The target is a GIY-YIG nuclease family protein from Archaea, or possibly one domain of it.

Target sequence: MEKDEIIKEIENRVNSAKEKKYTIWTIGITDNLKRRKKEHDNPKHWKDWKADTEEIARNVEKHFLDKRMKGDTGGGDTPNYVYIF

Starting antibody Fv, with the heavy and light chains each numbered sequentially: VH: DVQLQESGPSLVKPSQTLSLTCSVTGDSVTSNLWSWIRKFPGNRLEYMGFVYLSGEAYYNPSLKSRISITRDTSKNQYYLDLNSVTTEDTATYYCANVQGEYWGQGTLVTVSA VL: DIVLTQSPATLSVTPGNSVSLSCRASQSVFFKLHWYQQKSHESPRLLIKYASMLESGIPSRFSGSGSGTDFTLSINSVETEDFGMYFCQQANKLPLTFGGGTKLEIK

Backbone model:
């Protein structure tokens, strides 16, 4: 997916929640969705997207960190997935 | 009003296990990534490891199998065990969340015969 | 491991003057660099996260810049309470690592 497509999907997800606040969400990137989801205890509100490039994933992550989502740590070697929860 | 407080011995003999407790108030021990960090004499900081929300731990490879980080959800505490200590393990030990927002006051542990 | 090199090791400044502290990474950490202050007998205090985001409750005289491998912490008009140690920390790759620190002291 392209950067703007993922951003739009995440915005739709945030705006469909009861609290329309970025600060209640955690955003991260990874090269392994199954491992990362398990590390966070399989969150019920987990959503993820595959970015076309690592650069796109990192740019989407930064976009929402700038909007004050909570960050995560690490990303693996080539993190092409973006997730929120 | 999240607060962290380290507790444990200030003196440990070489070859023994260093055991510390971090007591967490104002947040759940299951709601954050909780870590142990130490500061050596000379102001060098080392990130020792942390626990994921699942209770699985990440350990710094420099500590290999000497380190264990565990938690007790009923007491809202998490723990550091460092085995086979030497005088090189003398440091101030901090508990903190991985994001660095909350830190304990630190506890000096001296390893000496 | 990602090595963070801070310079200078010590920086002497008269209160009211401005300073810049450097942190260089051995490989790209992108924007995932944090800055901490540690005063004598205190715990580290988060100042800046993600290279440039000021942490809540930190005075606006602190600012951060840079990306990739070169990062700067700037303190505009240093105050007497600003003296102490400053550490950078990367959060891009495990293990998380700290720089060696810069001591900010009164001239």
């Amino acid at each position: 997916m392209e950067k703007d497509e993922i951003i739009k999907e995440i915005e739709n997800r945030v705006n469909s929640a009861k609290e329309k606040k970025y600060t209640i969400w955690t955003i991260g990137i990874t090269d392994n969705l199954k491992r990362r989801k398990k590390e966070h205890d399989n969150p019920k509100h987990w959503k993820d997207w595959k970015a076309d490039t690592e650069e796109i994933a990192r740019n989407v992550e930064k976009h929402f960190l700038d909007k004050r989502m909570k960050g995560d740590t690490g990303g693996g070697d080539t993190p092409n997935y973006v997730y929120i929860f | 009003d999240v607060q962290l407080q380290e507790s444990g011995p200030s003196l440990v003999k070489p070859s023994q296990t260093l055991s510390l407790t971090c007591s967490v108030t104002g947040d759940s021990v299951t709601s954050n990534l909780w870590s142990w960090i130490r500061k050596f004499p000379g102001n060098r900081l080392e990130y020792m490891g942390f626990v994921y929300l699942s209770g699985e731990a990440y350990y710094n490879p420099s500590l290999k199998s000497r380190i264990s980080i565990t938690r007790d959800t009923s007491k809202n505490q998490y723990y550091l065990d460092l085995n086979s200590v030497t005088t090189e393990d003398t440091a101030t030990y901090y508990c903190a969340n991985v994001q660095g927002e909350y830190w304990g006051q630190g506890t000096l542990v001296t390893v000496s015969a | 491991d990602i090595v963070l090199t801070q310079s200078p090791a010590t920086l002497s400044v008269t209160p009211g003057n401005s300073v810049s502290l450097s942190c260089r990474a051995s490989q790209s950490v992108f924007f995932k660099l944090h800055w901490y202050q540690q005063k004598s007998h205190e715990s580290p205090r988060l100042l800046i996260k993600y290279a440039s985001m000021l942490e809540s409750g930190i005075p606006s005289r602190f600012s951060g810049s840079g990306s990739g491998t070169d990062f700067t912490l700037s303190i505009n008009s240093v105050e007497t309470e600003d003296f102490g140690m400053y550490f950078c920390q990367q959060a891009n790759k495990l293990p998380l690592t700290f720089g060696g620190g810069t001591k900010l002291e009164i001239k």

All structures and binding effects here are model predictions, and experiments might show something different.

## Variant 1: light 92

Light N92D is predicted to strengthen binding. In the starting design, this CDR-L3 asparagine hydrogen-bonds to R58, on a target helix. Aspartate is nearly the same size but negatively charged, and the contact becomes a salt bridge. The backbone of light A91 also gains a hydrogen bond to target T73, while light K93 now sits near the like charge of R58.

Light K32 is already close to that arginine, so an acid probably suits this positively charged neighborhood. The variant becomes the template, the design on which further mutations are made.

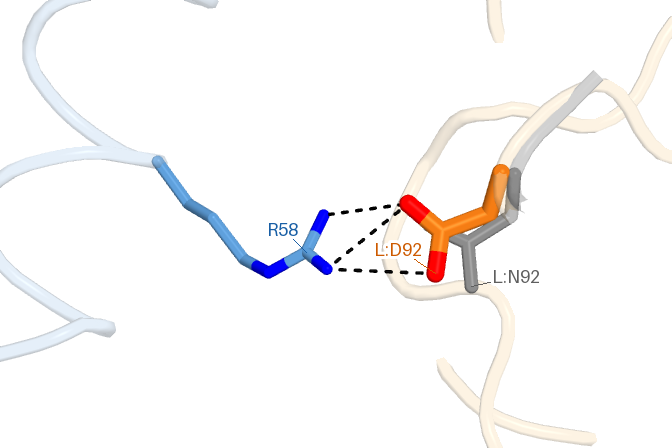
Light N92D beside target R58, with the old side chain in gray, the new one in orange and the target in blue. The close-ups each come from a single predicted structure, whose polar contacts are dashed; a bond that most other predictions lack is treated as absent in the text.

## Variant 2: heavy 52, light 30 and 31

Heavy Y52E + light F30K + light F31Y is computed to be strongly unfavorable. Heavy Y52, in CDR-H2, packs against target E39. Glutamate keeps that contact and forms a salt bridge with target R36, but places its negative charge beside E39. In CDR-L1, lysine at light 30 still lies against target R58, now setting positive against positive. Light Y31 keeps the phenylalanine's packing and adds hydrogen bonds to target E61 and the R58 backbone.

Contacts also shift around target G71 to G74, and heavy S54 loses a hydrogen bond to the E39 backbone. The new like-charge pairings are plausible causes of the drop, although the mutations cannot be separated here. None is kept.

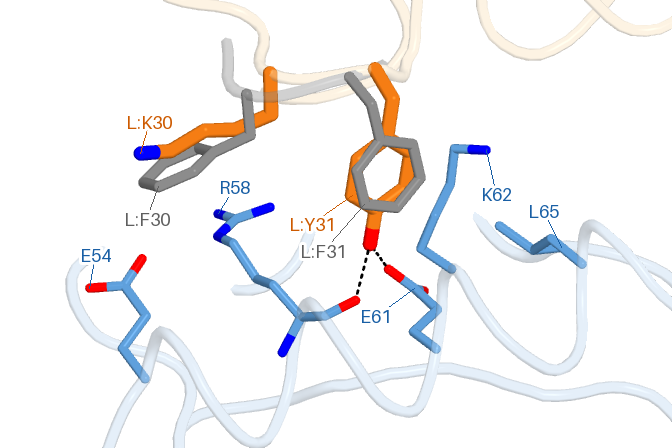
Light F31Y and F30K with target E54, R58, E61, K62 and L65.

## Variant 3: heavy 52 and light 92

With heavy Y52G + light D92S, the design ranks far lower than the template. The model cannot place this antibody on the target with confidence, so there are no new contacts to read. Glycine removes the ring that rested on target E39, and serine removes the charge that paired with target R58. Losing supports on both chains at once may explain the result, but the share of each is unknown. The template stays.

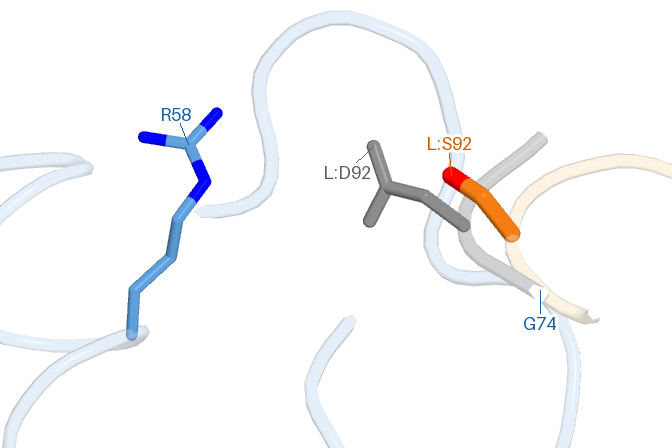
Light D92S with target R58 and G74.

## Variant 4: light 31

Light F31E is predicted to weaken binding. The phenylalanine lies across E61, K62 and L65 on a target helix, whereas glutamate packs only against K62. Heavy V98 also loses its packing on target T73.

An acid near a lysine can look attractive, but the long side chains of lysine and glutamate also offer hydrocarbon surface, which here adjoins a leucine. A ring probably covers this patch better. The mutation is dropped.

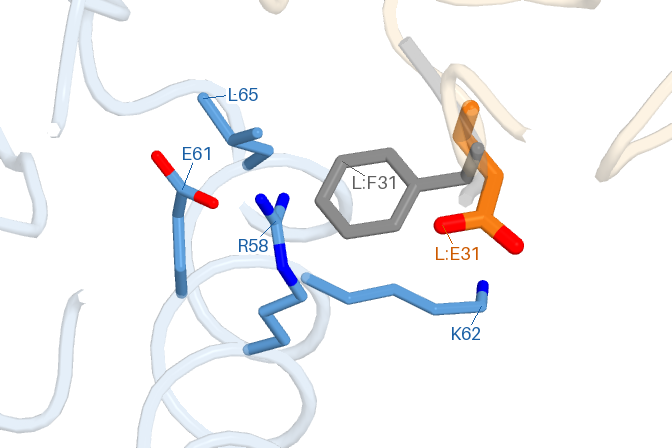
Light F31E with target R58, E61, K62 and L65.

## Variant 5: light 31 and 32

Light F31D + light K32M is predicted to be highly damaging. Aspartate forms a salt bridge with target K62 but gives up the ring's packing on E61 and L65. Next door in CDR-L1, methionine removes the lysine's awkward proximity to target R58, along with its salt bridge to E61, which the new side chain only grazes.

The design has thus largely let go of E61, and the new ion pair apparently cannot compensate. Neither mutation is carried forward.

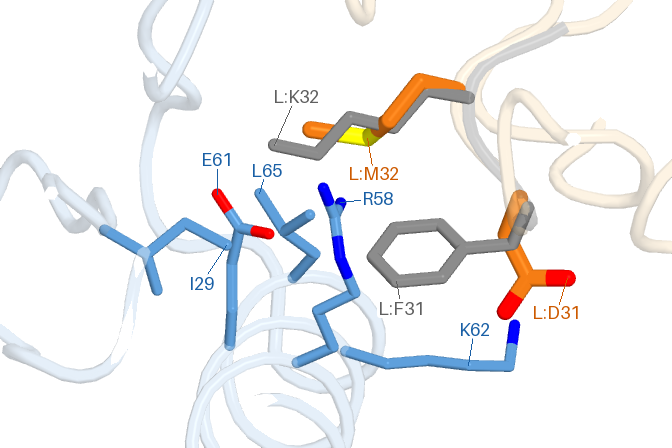
Light F31D and K32M with target I29, R58, E61, K62 and L65.

## Variant 6: heavy 56 and light 31

Heavy E56I + light F31Y is predicted to bind better. Heavy E56, in CDR-H2, has only marginal contact with target E39, another acid. Isoleucine removes the charge and packs against target K38. Light Y31 preserves the packing on target E61, K62 and L65, extends it to R58, and hydrogen-bonds to E61 and the R58 backbone. Heavy V98 loosens its contact with target T73.

Both mutations make chemical sense, and either could supply the gain. The presence of F31Y here also suggests that the other mutations caused the drop in variant 2. The template now carries light N92D, heavy E56I and light F31Y.

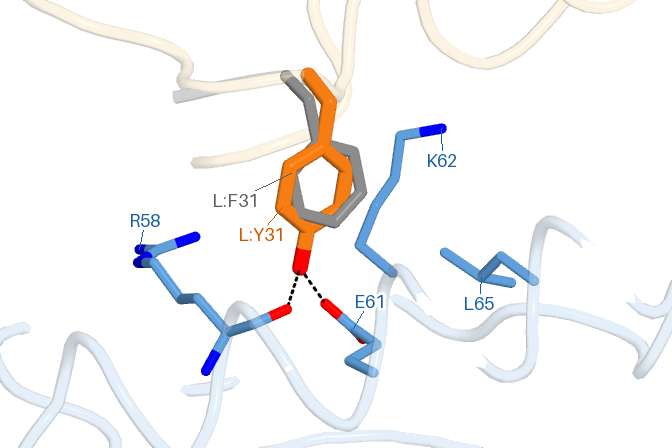
Light F31Y with target R58, E61, K62 and L65.

## Variant 7: light 53

Light M53I is predicted to be tolerated, leaving the ranking about the same. This CDR-L2 methionine packs on target L65 and D66 in the helix and R68 in the following loop. The shorter, branched isoleucine keeps L65 and R68 but loses D66, while the backbone of light L54 gains a hydrogen bond to R68. These changes may offset each other. The template retains methionine.

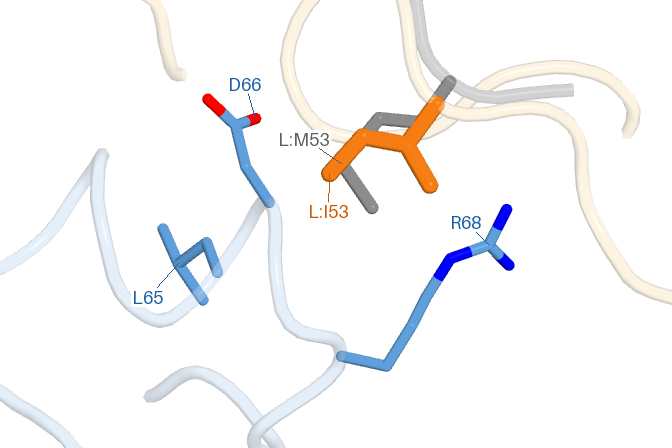
Light M53I with target L65, D66 and R68.

## Variant 8: heavy 33 and 98, light 92

Heavy L33G + heavy V98S + light D92N ranks lower. Glycine in CDR-H1 loses the leucine's packing on target H40. In CDR-H3, valine's faint contact with target T73 gives way to a serine with no stable partner. Light 92 returns from a salt bridge with target R58 to a hydrogen bond. Heavy L53 also leaves target F85, and the light chain's contacts around target G71 to G74 rearrange.

Variant 1 suggests that reverting the aspartate accounts for some of the loss. The heavy mutations may add to it, and all three are discarded.

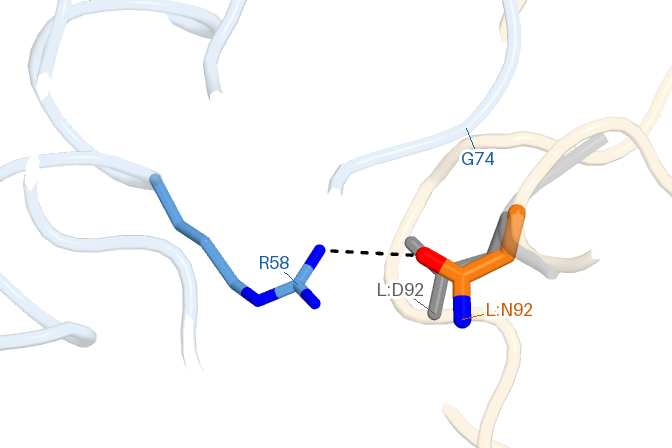
Light D92N with target R58 and G74.

## Variant 9: light 30 and 53

Light F30Y + light M53I leaves predicted binding essentially unchanged. Tyrosine packs on target R58 as phenylalanine does, with no new hydrogen bond from its hydroxyl. Isoleucine again keeps target L65 and R68 and loses D66. Elsewhere, heavy V98 regains target T73 and light L94 loses target G74.

Since M53I alone is neutral, F30Y appears to be neutral too. Either ring offers a flat face to the arginine. The template is unchanged.

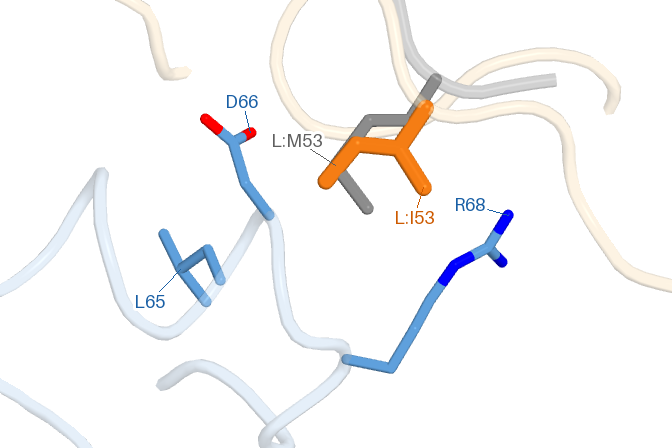
Light M53I with target L65, D66 and R68.

## Variant 10: heavy 54 and light 30

Heavy S54V + light F30Y is computed to be unfavorable. Heavy S54, in CDR-H2, packs on target E39 and D41 and bonds to the E39 backbone through both its own backbone and its hydroxyl. Valine keeps the backbone bond and extends the packing to target K38, but has no hydroxyl. Neighboring heavy L53 loses target F85, while light Y30 again lies on target R58.

Given variant 9, valine is the likelier cause. Its branched side chain may fit poorly where the two backbones meet. The pair is not kept.

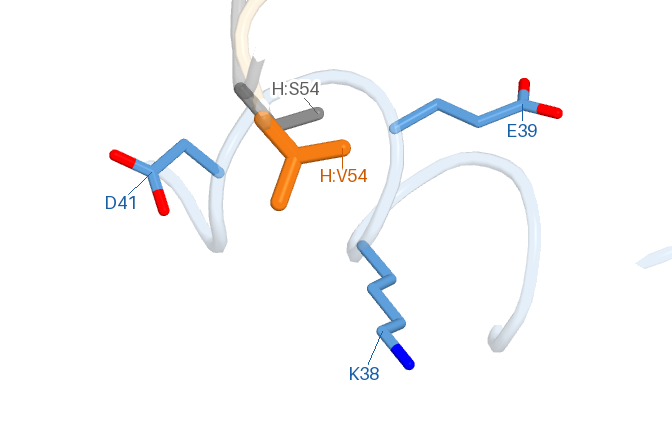
Heavy S54V with target K38, E39 and D41.

## Variant 11: heavy 50 and light 50

Heavy F50L + light Y50S is predicted to bind worse. At heavy 50, in CDR-H2, both side chains only brush target T73. At light 50, in CDR-L2, tyrosine packs on target L65, which serine scarcely reaches. New hydrogen bonds from heavy S54 to the target K38 backbone and from the light L54 backbone to target R68 do not rescue the design.

Uncovering the hydrophobic L65 is the most evident cost, though the heavy mutation may contribute. The template keeps both rings.

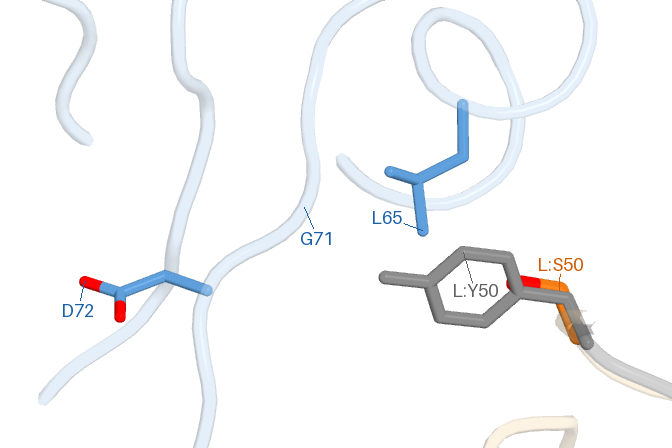
Light Y50S with target L65, G71 and D72.

## Variant 12: light 31

On its own, light Y31D is predicted to weaken binding. Aspartate makes a salt bridge with target K62, at the price of the tyrosine's hydrogen bonds and all its packing along the helix from R58 to L65. Together with variant 4, this suggests that broad coverage by a ring is worth more here than an acid directed at K62. Tyrosine stays.

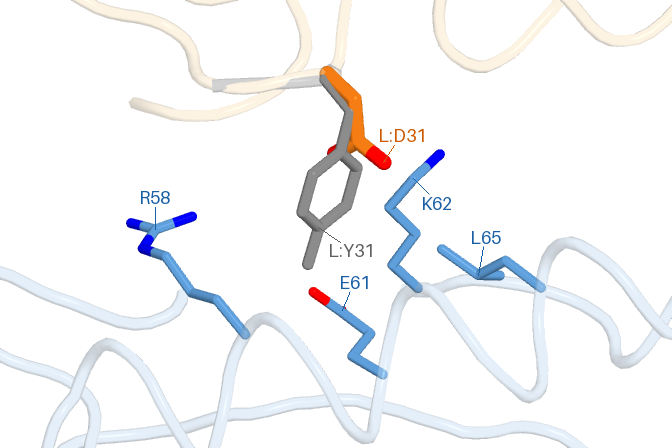
Light Y31D with target R58, E61, K62 and L65.

## Variant 13: heavy 54

Heavy S54A is computed to be about neutral. Alanine loses the hydroxyl's hydrogen bond but keeps the backbone bond to target E39 and the packing on E39 and D41. Heavy I56 picks up a contact with E39 as well.

The hydroxyl therefore seems dispensable, which points to bulk or branching as valine's problem in variant 10. With no gain from the change, serine remains.

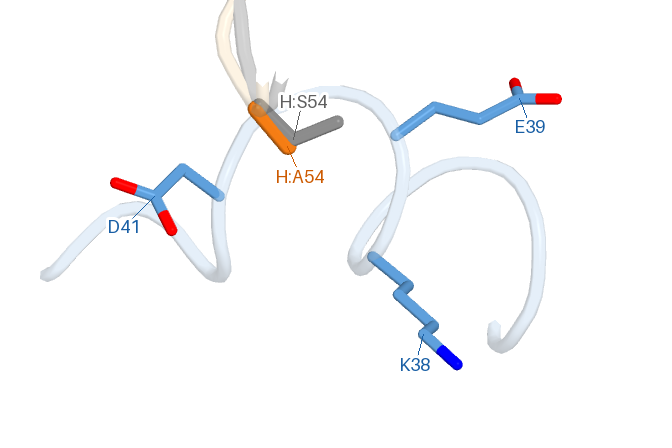
Heavy S54A with target K38, E39 and D41.

## Variant 14: heavy 99, light 30 and 91

Heavy Q99R + light F30Y + light A91S is predicted to be advantageous. In CDR-H3, arginine preserves the glutamine's hydrogen bond to the target G71 backbone and adds packing on K70 in the same strand, despite their like charges. In CDR-L3, light S91 keeps the backbone hydrogen bond to target T73 and adds one between its backbone and that of G74. Light Y30 still packs on target R58. Heavy F50 and V98 both settle against T73, while light L94 loses G74.

F30Y looked neutral earlier, so the gain probably comes from a closer fit along target K70 to G74, though it cannot be assigned to Q99R or A91S alone. All three mutations enter the template.

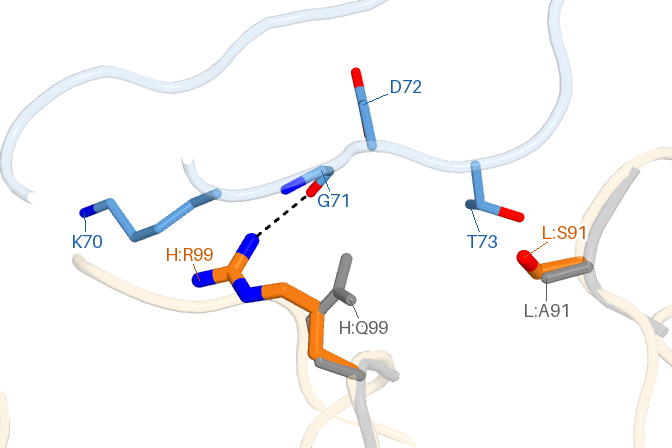
Heavy Q99R and light A91S with target K70, G71, D72 and T73.

## Variant 15: light 50, 91 and 93

Light Y50F + light S91Y + light K93F ranks about level with the template. Light F50 keeps target L65 covered and also reaches G71. Light Y91 packs on target D72 and T73 and retains the backbone bond to T73, but loses the one to G74. Light F93 removes a positive charge near target R58, along with a hydrogen bond to the G76 backbone, and makes only glancing contacts.

Light L94 and L96 gain packing on the target loop as heavy F50 and V98 lose theirs. The contacts seem to be redistributed without net benefit, and the template stands.

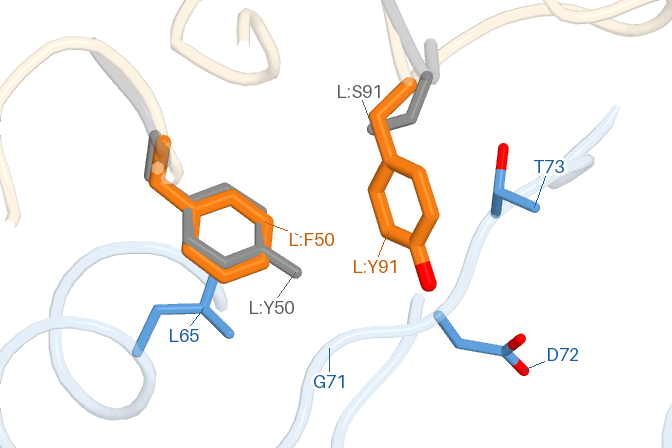
Light S91Y and Y50F with target L65, G71, D72 and T73.

## The final design

Variant 14 is the best design overall, ranking far higher than the start, with a confidently predicted interface. It carries heavy E56I + Q99R and light F30Y + F31Y + A91S + N92D.

Final sequences: VH: DVQLQESGPSLVKPSQTLSLTCSVTGDSVTSNLWSWIRKFPGNRLEYMGFVYLSGIAYYNPSLKSRISITRDTSKNQYYLDLNSVTTEDTATYYCANVRGEYWGQGTLVTVSA VL: DIVLTQSPATLSVTPGNSVSLSCRASQSVYYKLHWYQQKSHESPRLLIKYASMLESGIPSRFSGSGSGTDFTLSINSVETEDFGMYFCQQSDKLPLTFGGGTKLEIK

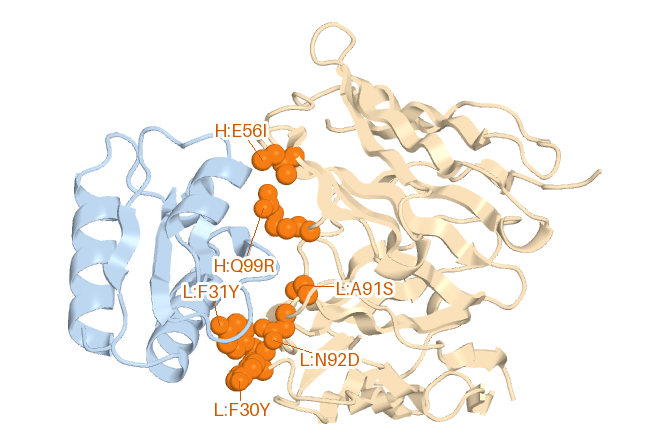
The final complex, with the target in pale blue, the antibody in pale orange and the side chains that differ from the start as orange spheres.

## What this target wants

Along the target helix from R58 to L65, the predictions favor aromatic cover with well-placed charges. That means rings at light 30, 31 and 50, aspartate at light 92 to pair with R58, and probably lysine at light 32 to pair with E61. Of these, the aspartate has the clearest support as a single improvement. Light 53 accepts methionine or isoleucine.

Around target K38 to D41, the favored designs have tyrosine at heavy 52, leucines at heavy 33 and 53, isoleucine at heavy 56 and a small residue, serine or alanine, at heavy 54. From target K70 to G76, they rely heavily on hydrogen bonds to the backbone, with arginine at heavy 99 and serine at light 91 in the best combination.

The predictions argue against replacing the ring at light 31 with an acid, even for a salt bridge. On evidence from combined mutations, they also disfavor branching at heavy 54, shrinking the rings at heavy 52 or light 50, and putting an acid at heavy 52 beside target E39 or a lysine at light 30 beside target R58.